Biochemist: The target is the bacterial Tol-pal system protein YbgF: MSACATLPPSARQQGLEDRVALLEKKLQEISAQVEKNRAGVQDQEARINEQRALLDHQIAEKVTSEPPKPVFDPSPGLRTGSATPAAIYREAFGNYASGRFQQAVRGFQAFLERYPDNSYAPNARFWLGESHYALEEFPQALKEFDFLAGMQPPSEKVPESLARMATILNRMQDHARARETAEFLLKTYPESAAAQTLRQSMPELRTP

The starting nanobody, numbered sequentially, is: EVQLVESGGGLVQAGGSLRLSCVASGITLRSFRNAWYRQPPGNERDWVATIGLVGTNYADSVKGRFTVSRDNAKNTLYLQMNSLEPEDTATYYCWDEKNNIWGQGTLVTVSS

Predicted structure:
Amino acid sequence: MSACATLPPSARQQGLEDRVALLEKKLQEISAQVEKNRAGVQDQEARINEQRALLDHQIAEKVTSEPPKPVFDPSPGLRTGSATPAAIYREAFGNYASGRFQQAVRGFQAFLERYPDNSYAPNARFWLGESHYALEEFPQALKEFDFLAGMQPPSEKVPESLARMATILNRMQDHARARETAEFLLKTYPESAAAQTLRQSMPELRTP
Amino acid sequence: EVQLVESGGGLVQAGGSLRLSCVASGITLRSFRNAWYRQPPGNERDWVATIGLVGTNYADSVKGRFTVSRDNAKNTLYLQMNSLEPEDTATYYCWDEKNNIWGQGTLVTVSS
């Protein structure tokens, strides 16, 4: 046929072998990057599923002026040592909602110890405070609510925490600080559900 | 007049310590939350530490090195700063949450 089909001997073959070797190296690099990306996607999917599970539980949560009725249950409460954040949180809140407050305390403490940076750590701390409040452990409850109220950035649980702090301070006979805390809540978060509830239960606290 | 006045700032070498004071007049600090903030040169004001009714909170960058405290008898807020680093260079402000009042600030410069 033509002289164009006849390749130079060693120089052309070496050029093709070098190009094949480069392509094989690039293919290995691409394959490694694809695997790294696949692992990253799986990790993100796990995080999203965990956040959805926590969100679903938060939808069922309600803040009331009085805790559930206490139930005596001598069991340890926390039954899994390796559970996900959502599982630990769900079990702890279930114990709170069922009136098993000592088990709720242990569960929320375990959550906070294991996952102090989880986006639900402020929520766990709030319910830890509620659990202590329901046990009438007022210094411990006050500590948890005060910690939450001082967090940066501010949690959306701050209005409810301030309301509970005012209630606890009143129960501890510290009426001066109870009044100051209630007035700060009413001034700073006037449209919050906590402020509206406080006005109903303490009508002597007027909006300026 | 309600005022917060910071003092105790200055030049210190890395690894050194300083104690900042914030004296309140016209208000009582013991009954609510107070905080320290700092503003590094050319940057926004960052939260440092808060002292509440019963406890304290710290930014991650200062935990274990800084301690906030309050002396009710002297109506004074303190910030003990240990193991100072050049990154701690800033103007430090105290803040009273109840009245939303800031002090004038005290400059801390940490040299390497």

Structural biologist: Every structure and binding verdict here comes from computation, not experiment.

Biochemist: The first design makes F32V in CDR1, where the phenylalanine rests against target T181 and F184. What happens?

Structural biologist: It underperforms the starting nanobody in silico. The complex cannot be placed reliably, so any explanation is tentative, but in this setting the smaller valine may offer too little nonpolar surface.

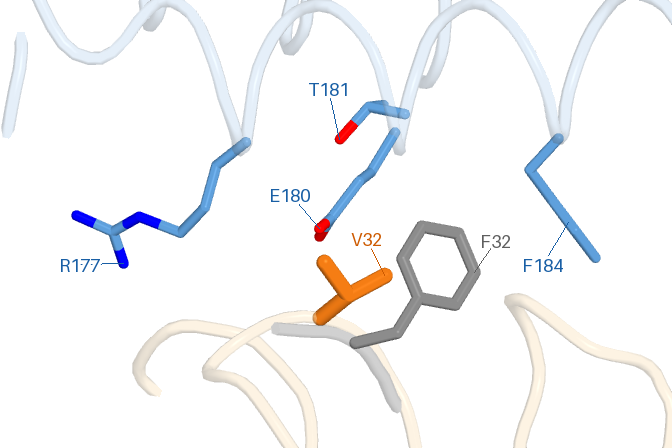
F32V near target T181 and F184, with the old side chain gray, the new one orange and target residues blue. Dashes in these pictures mark polar contacts in a single prediction; the discussion ignores those that don't recur across predictions.

Biochemist: What about T50N with L53G in CDR2? T50 grazes target G150, while L53 touches target M165 and R177 and hydrogen-bonds through its backbone to D146.

Structural biologist: Predicted binding is greatly reduced, and no dependable arrangement emerges. Glycine removes a hydrophobic side chain and may loosen the loop, though T50N could share the blame.

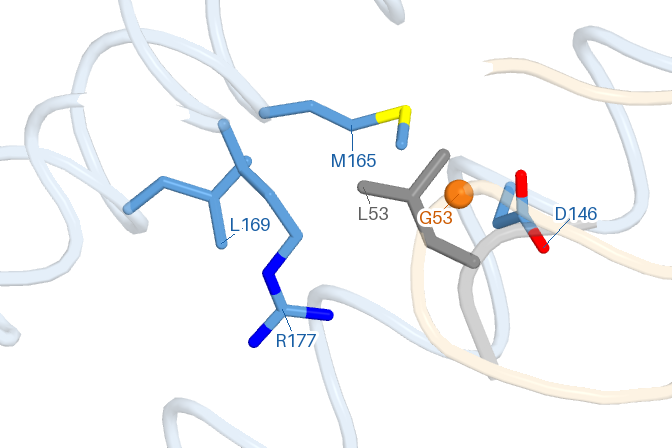
L53G near target D146, M165 and R177.

Biochemist: Now G55N, N57Q and K98S. G55's backbone bonds to target D146, N57 touches target F147 and bonds to its backbone, and K98 in CDR3 forms a salt bridge with target E180.

Structural biologist: This is predicted to improve binding and becomes the current lead. N55 keeps the backbone bond, adds hydrogen bonds to target D146 and the K143 backbone, and meets F147. Q57 keeps its predecessor's contacts and reaches target G150, while S98 gives up the salt bridge. The richer CDR2 network plausibly outweighs that loss, but no mutation is isolated.

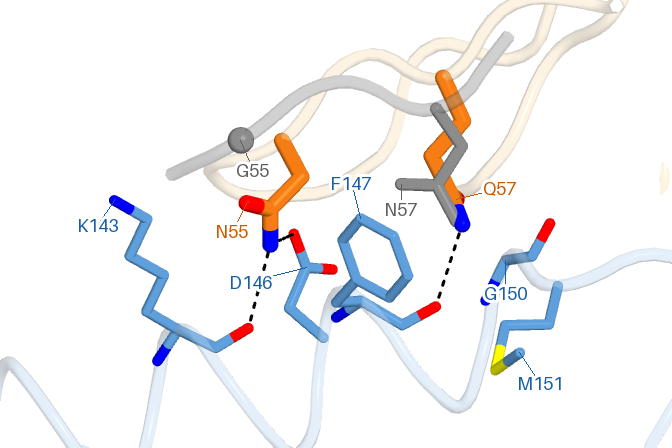
G55N and N57Q near target K143, D146, F147 and G150.

Biochemist: Next come R30P and Q57H. R30 in CDR1 pairs with the charge of target E180, and Q57 lies against target F147 and G150.

Structural biologist: The design outperforms the current lead in silico and replaces it. H57 retains the hydrogen bond to the target's F147 backbone and extends to M151. P30 only skims target E180, but binder S31 gains a backbone bond to it. Binder R33 trades its salt bridge with target D146 for contact with F184. Proline may steady CDR1, or the histidine ring may fit more snugly.

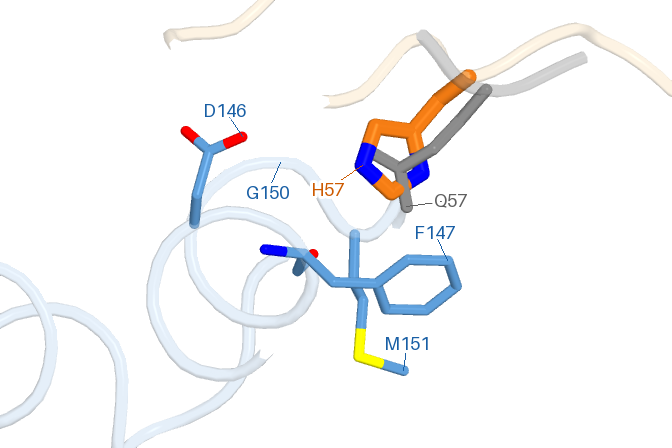
Q57H near target F147, G150 and M151.

Biochemist: And G52L with N55E? G52 lightly brushes target D146, and N55 hydrogen-bonds to that aspartate and the target's K143 backbone.

Structural biologist: That pair is predicted to bind far worse. L52 gains contact with target D146 and G150, but E55 keeps only its backbone hydrogen bond. Glutamate's side chain cannot donate hydrogen bonds as asparagine's does, and it brings negative charge near an aspartate. Leucine may also crowd the loop.

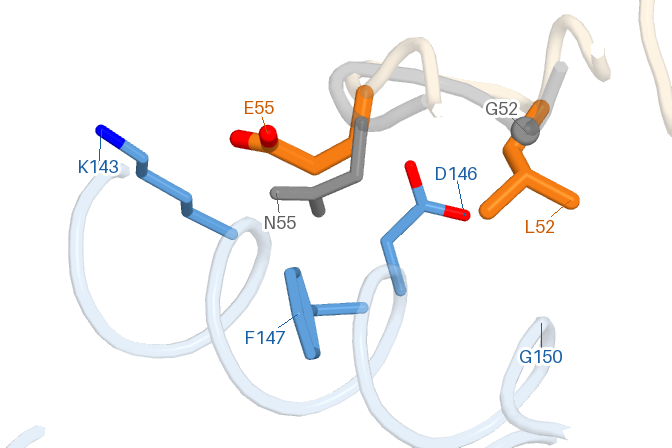
G52L and N55E near target K143, D146, F147 and G150.

Biochemist: Suppose we take P30L and H57Q. P30 just reaches target E180, and H57 spans target F147, G150 and M151.

Structural biologist: Predicted binding is reduced. L30 finds no lasting partner, and Q57 lacks both the M151 contact and the bond to the target's F147 backbone. Glutamine made that bond earlier, so the surrounding pose probably matters. The result fits a preference for proline, histidine or both.

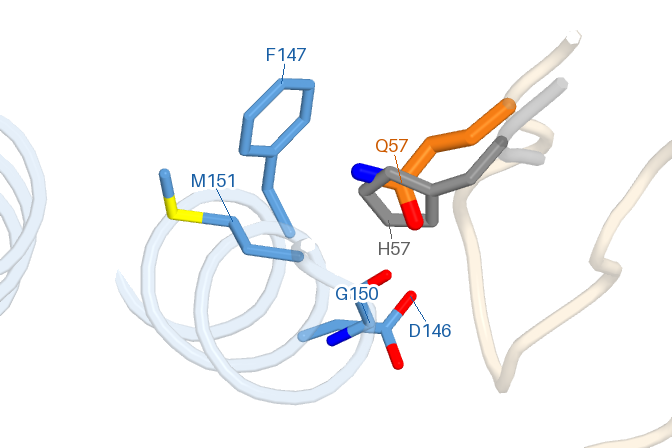
H57Q near target F147, G150 and M151.

Biochemist: How about P30L, L53A and S98Y? P30 is at the edge of target E180, L53 nestles among target L142, M165, L169 and R177, and S98 has a backbone hydrogen bond with target K187.

Structural biologist: It underperforms by a wide margin in silico. L30 touches target E180 and Y98 lies on E183 and F184, but A53 keeps only its backbone bond to target D146. Binder S31 also loses its bonds to E180. Vacating the leucine's hydrophobic patch is a likely cost that the new contacts do not repay.

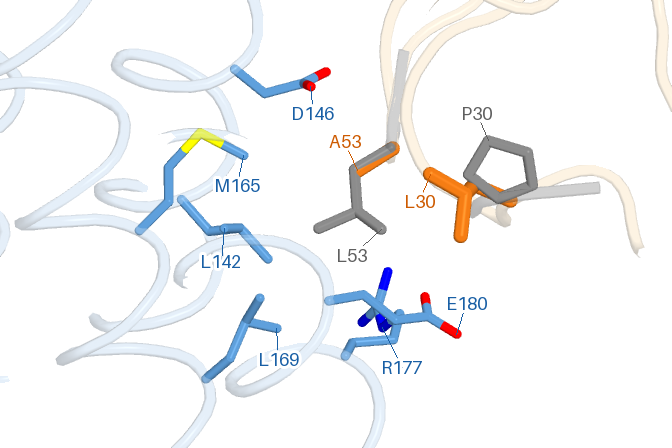
L53A and P30L near target L142, M165, L169, R177 and E180.

Biochemist: Then P30A with V54N. P30 has its glancing contact with target E180, while V54 sits against target K143 and D146, with a backbone bond to the latter.

Structural biologist: These are predicted to impair binding severely, and the nanobody's placement is uncertain. Either lost rigidity at 30 or added polarity at 54 could be responsible.

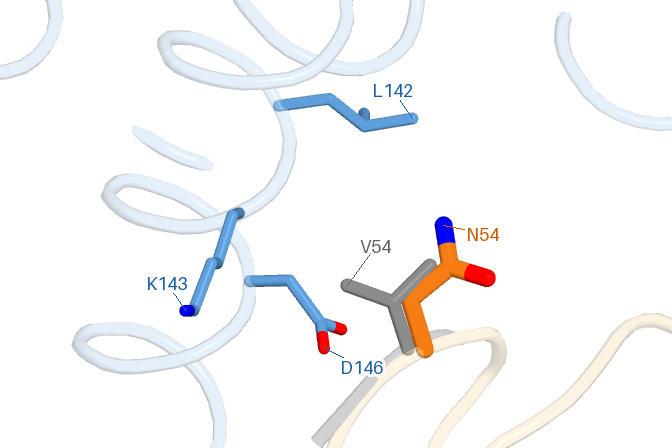
V54N near target K143 and D146, with the variant laid onto the earlier design's pose.

Biochemist: What does V54N do alone, replacing that same valine beside target K143 and D146?

Structural biologist: It too is predicted to bind far worse, again without a trustworthy pose, so this mutation is enough to do the damage. Valine presumably suits the nonpolar stretch of the target lysine's side chain, and its branching may help shape CDR2.

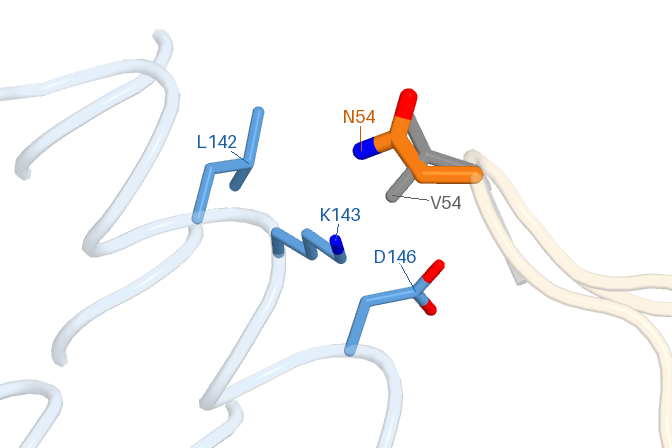
V54N near target L142, K143 and D146.

Biochemist: Consider S31L and L53V. S31 touches target R177 and bonds to E180 through both backbone and side chain; L53 covers the patch around target M165.

Structural biologist: Predicted binding is sharply reduced. L31 loses those hydrogen bonds, and V53 still meets target M165 and R177 but falls short of L142 and L169. Binder N55 also drops its side-chain bond to target D146. The missing hydroxyl and the shorter reach may both matter.

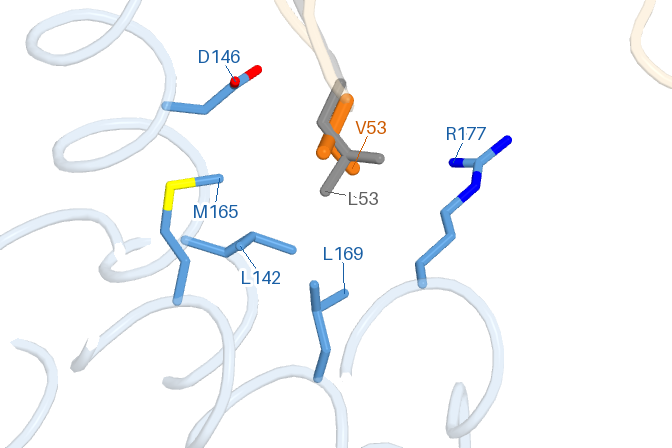
L53V near target L142, M165, L169 and R177.

Biochemist: What of N55G with S98R? N55 bonds to target K143 and D146 and touches F147, and S98 has its backbone bond with target K187.

Structural biologist: The design strongly underperforms in silico, with no credible pose to inspect. Glycine cannot supply asparagine's side-chain bonds, and arginine might be repelled by target K187, but both are inferences.

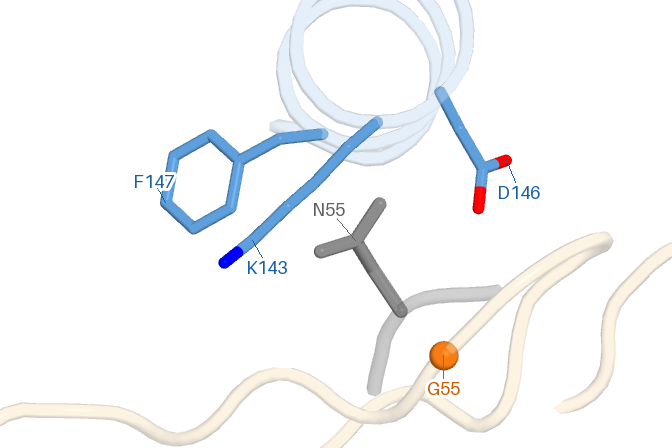
N55G near target K143, D146 and F147.

Biochemist: Now F32V on the current lead, where F32 contacts target E180, T181 and F184.

Structural biologist: Here it is predicted to improve binding greatly, and it becomes the current lead. V32 still touches target T181 and F184. Around it, binder P30 reaches F184, R33 hydrogen-bonds to target Y189, and E97 shifts from F184 to T188. The same mutation hurt the starting nanobody, so its value depends on context. Perhaps the smaller side chain lets CDR1 settle closer only once the other carried mutations are present.

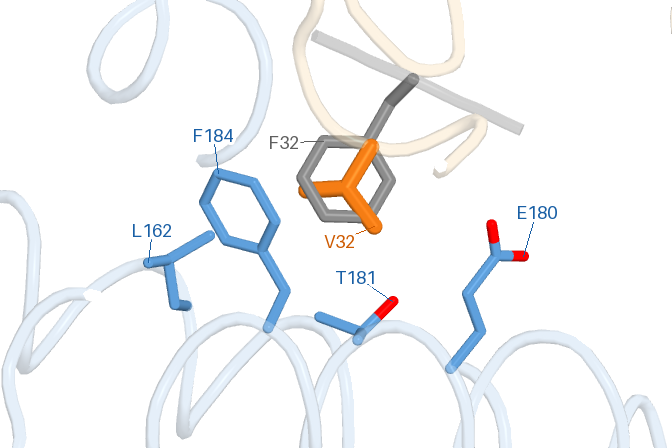
F32V near target E180, T181 and F184.

Biochemist: What about V32F, L53R and S98Q? V32 meets target T181 and F184, L53 touches target M165 and bonds to D146, and S98 leans on target F184 and K187.

Structural biologist: The combination is predicted to bind much worse, and its geometry is unresolved. It undoes the favorable valine and puts a positive charge by a hydrophobic patch bordered by target R177. The glutamine's share is unclear.

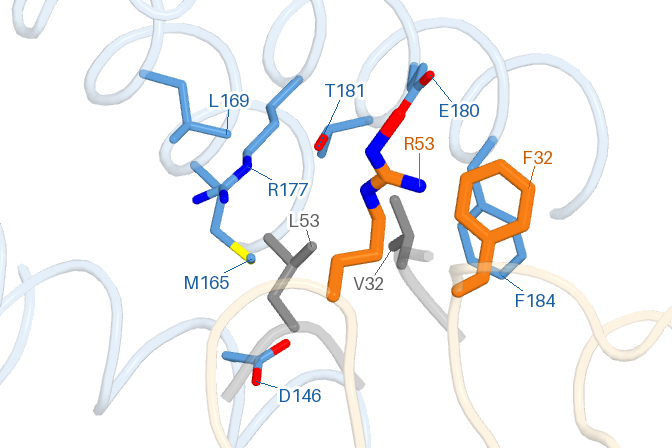
L53R and V32F near target M165, R177, T181 and F184.

Biochemist: And N55G with N100D? N55 holds its network with target K143, D146 and F147, whereas N100 in CDR3 has no persistent contact.

Structural biologist: Predicted binding is heavily reduced. G55 retains just the backbone bond to target D146, and D100 stays clear of the target. Binder S31 and R33 also lose side-chain bonds to target E180 and Y189. Removing N55 is the likelier cause, though an indirect effect of the added charge remains possible.

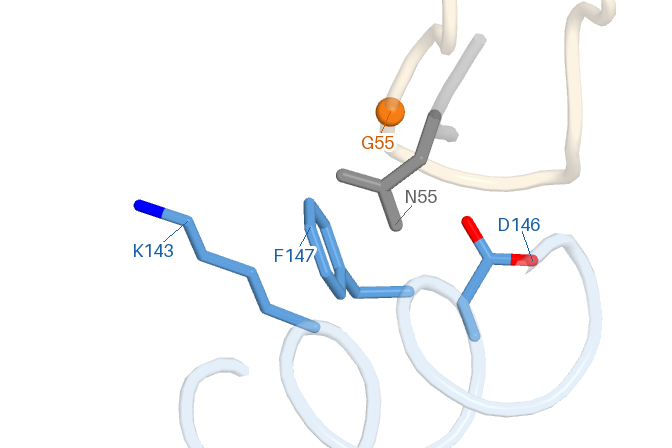
N55G near target K143, D146 and F147.

Biochemist: How does L53F fare alone? The leucine contacts target M165, with its backbone bonded to D146.

Structural biologist: It is predicted to impair binding markedly. F53 keeps that bond and touches more of the target: D146, M165, L169 and R177. Yet binder P30 and R33 lose target F184, and R33 loses Y189. The bulky ring may tilt the nanobody, gaining contact locally while disturbing CDR1.

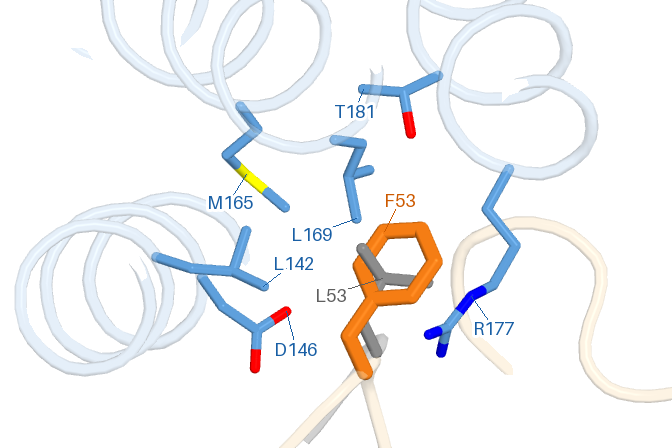
L53F near target D146, M165, L169 and R177.

Biochemist: Take L29I and R33K in CDR1. L29 hardly reaches target E180; R33 lies on target F184 and bonds to Y189 and the A149 backbone.

Structural biologist: Predicted binding is essentially unchanged, so the current lead stays. I29 makes no stable contact. K33 preserves the interactions with target A149 and F184, and binder E97 takes over bonding to Y189. Another long, positive side chain apparently serves here.

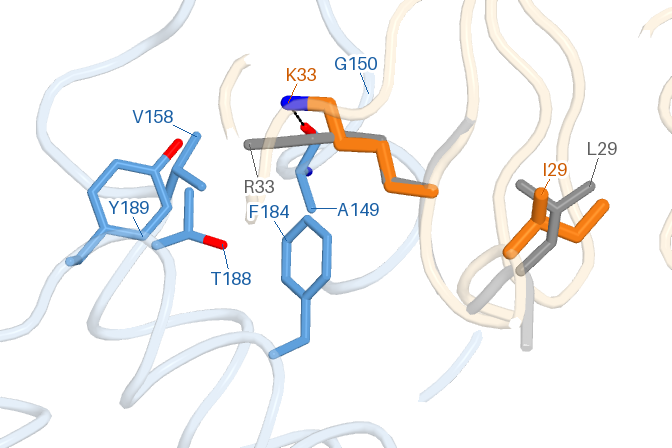
R33K and L29I near target A149, F184 and Y189.

Biochemist: What about E97D and N99Y in CDR3? E97 rests on target T188, and N99 grazes target K187.

Structural biologist: This design underperforms badly in silico. D97 touches target F184 instead of T188, and Y99 adds no substantial contact. Binder P30 and S98 lose F184, and R33 loses its bond to target Y189. The shorter acid or the larger ring may unsettle the neighboring loops.

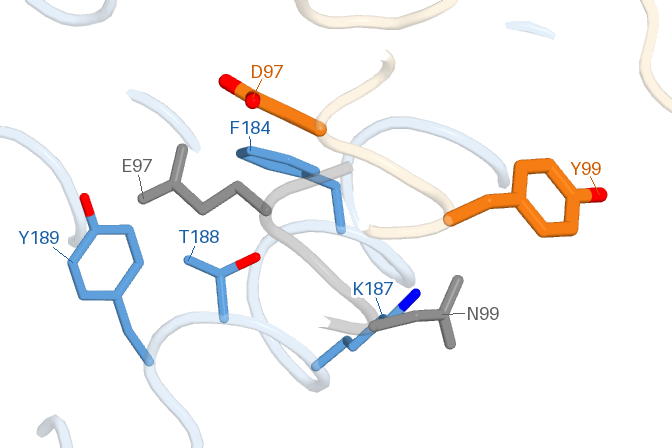
E97D and N99Y near target F184, K187, T188 and Y189.

Biochemist: Which design is best overall?

Structural biologist: The one carrying R30P, F32V, G55N, N57H and K98S. It has a confidently modelled interface and is predicted to bind far better than the start.

Its sequence is: EVQLVESGGGLVQAGGSLRLSCVASGITLPSVRNAWYRQPPGNERDWVATIGLVNTHYADSVKGRFTVSRDNAKNTLYLQMNSLEPEDTATYYCWDESNNIWGQGTLVTVSS

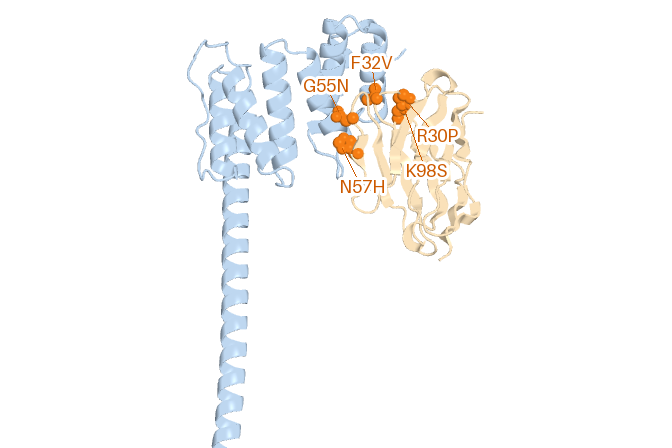
The final complex, with the target pale blue, the binder pale orange and side chains that differ from the start as orange spheres.

Biochemist: So what does this target want from a binder?

Structural biologist: The predictions favor a CDR2 whose backbone at 53 to 55 hydrogen-bonds to target D146. They favor a medium-sized hydrophobic leucine at 53 against target M165, nonpolar valine at 54 beside K143, a neutral hydrogen-bond donor such as asparagine at 55, and histidine at 57 along F147, G150 and M151.

Around target F184, they favor compact residues: proline at 30, serine at 98 and, with the other mutations present, valine at 32. Binder S31 bonds to target E180, arginine or lysine at 33 reaches A149, and E97 meets T188. Several of these preferences rest on combined mutations.

The clearest things to avoid are asparagine at 54 and phenylalanine at 53. Designs that shrink or charge 53, or put glycine or glutamate at 55, are also predicted to bind worse. Extra contacts at one position seem to help only if the neighboring loops stay seated.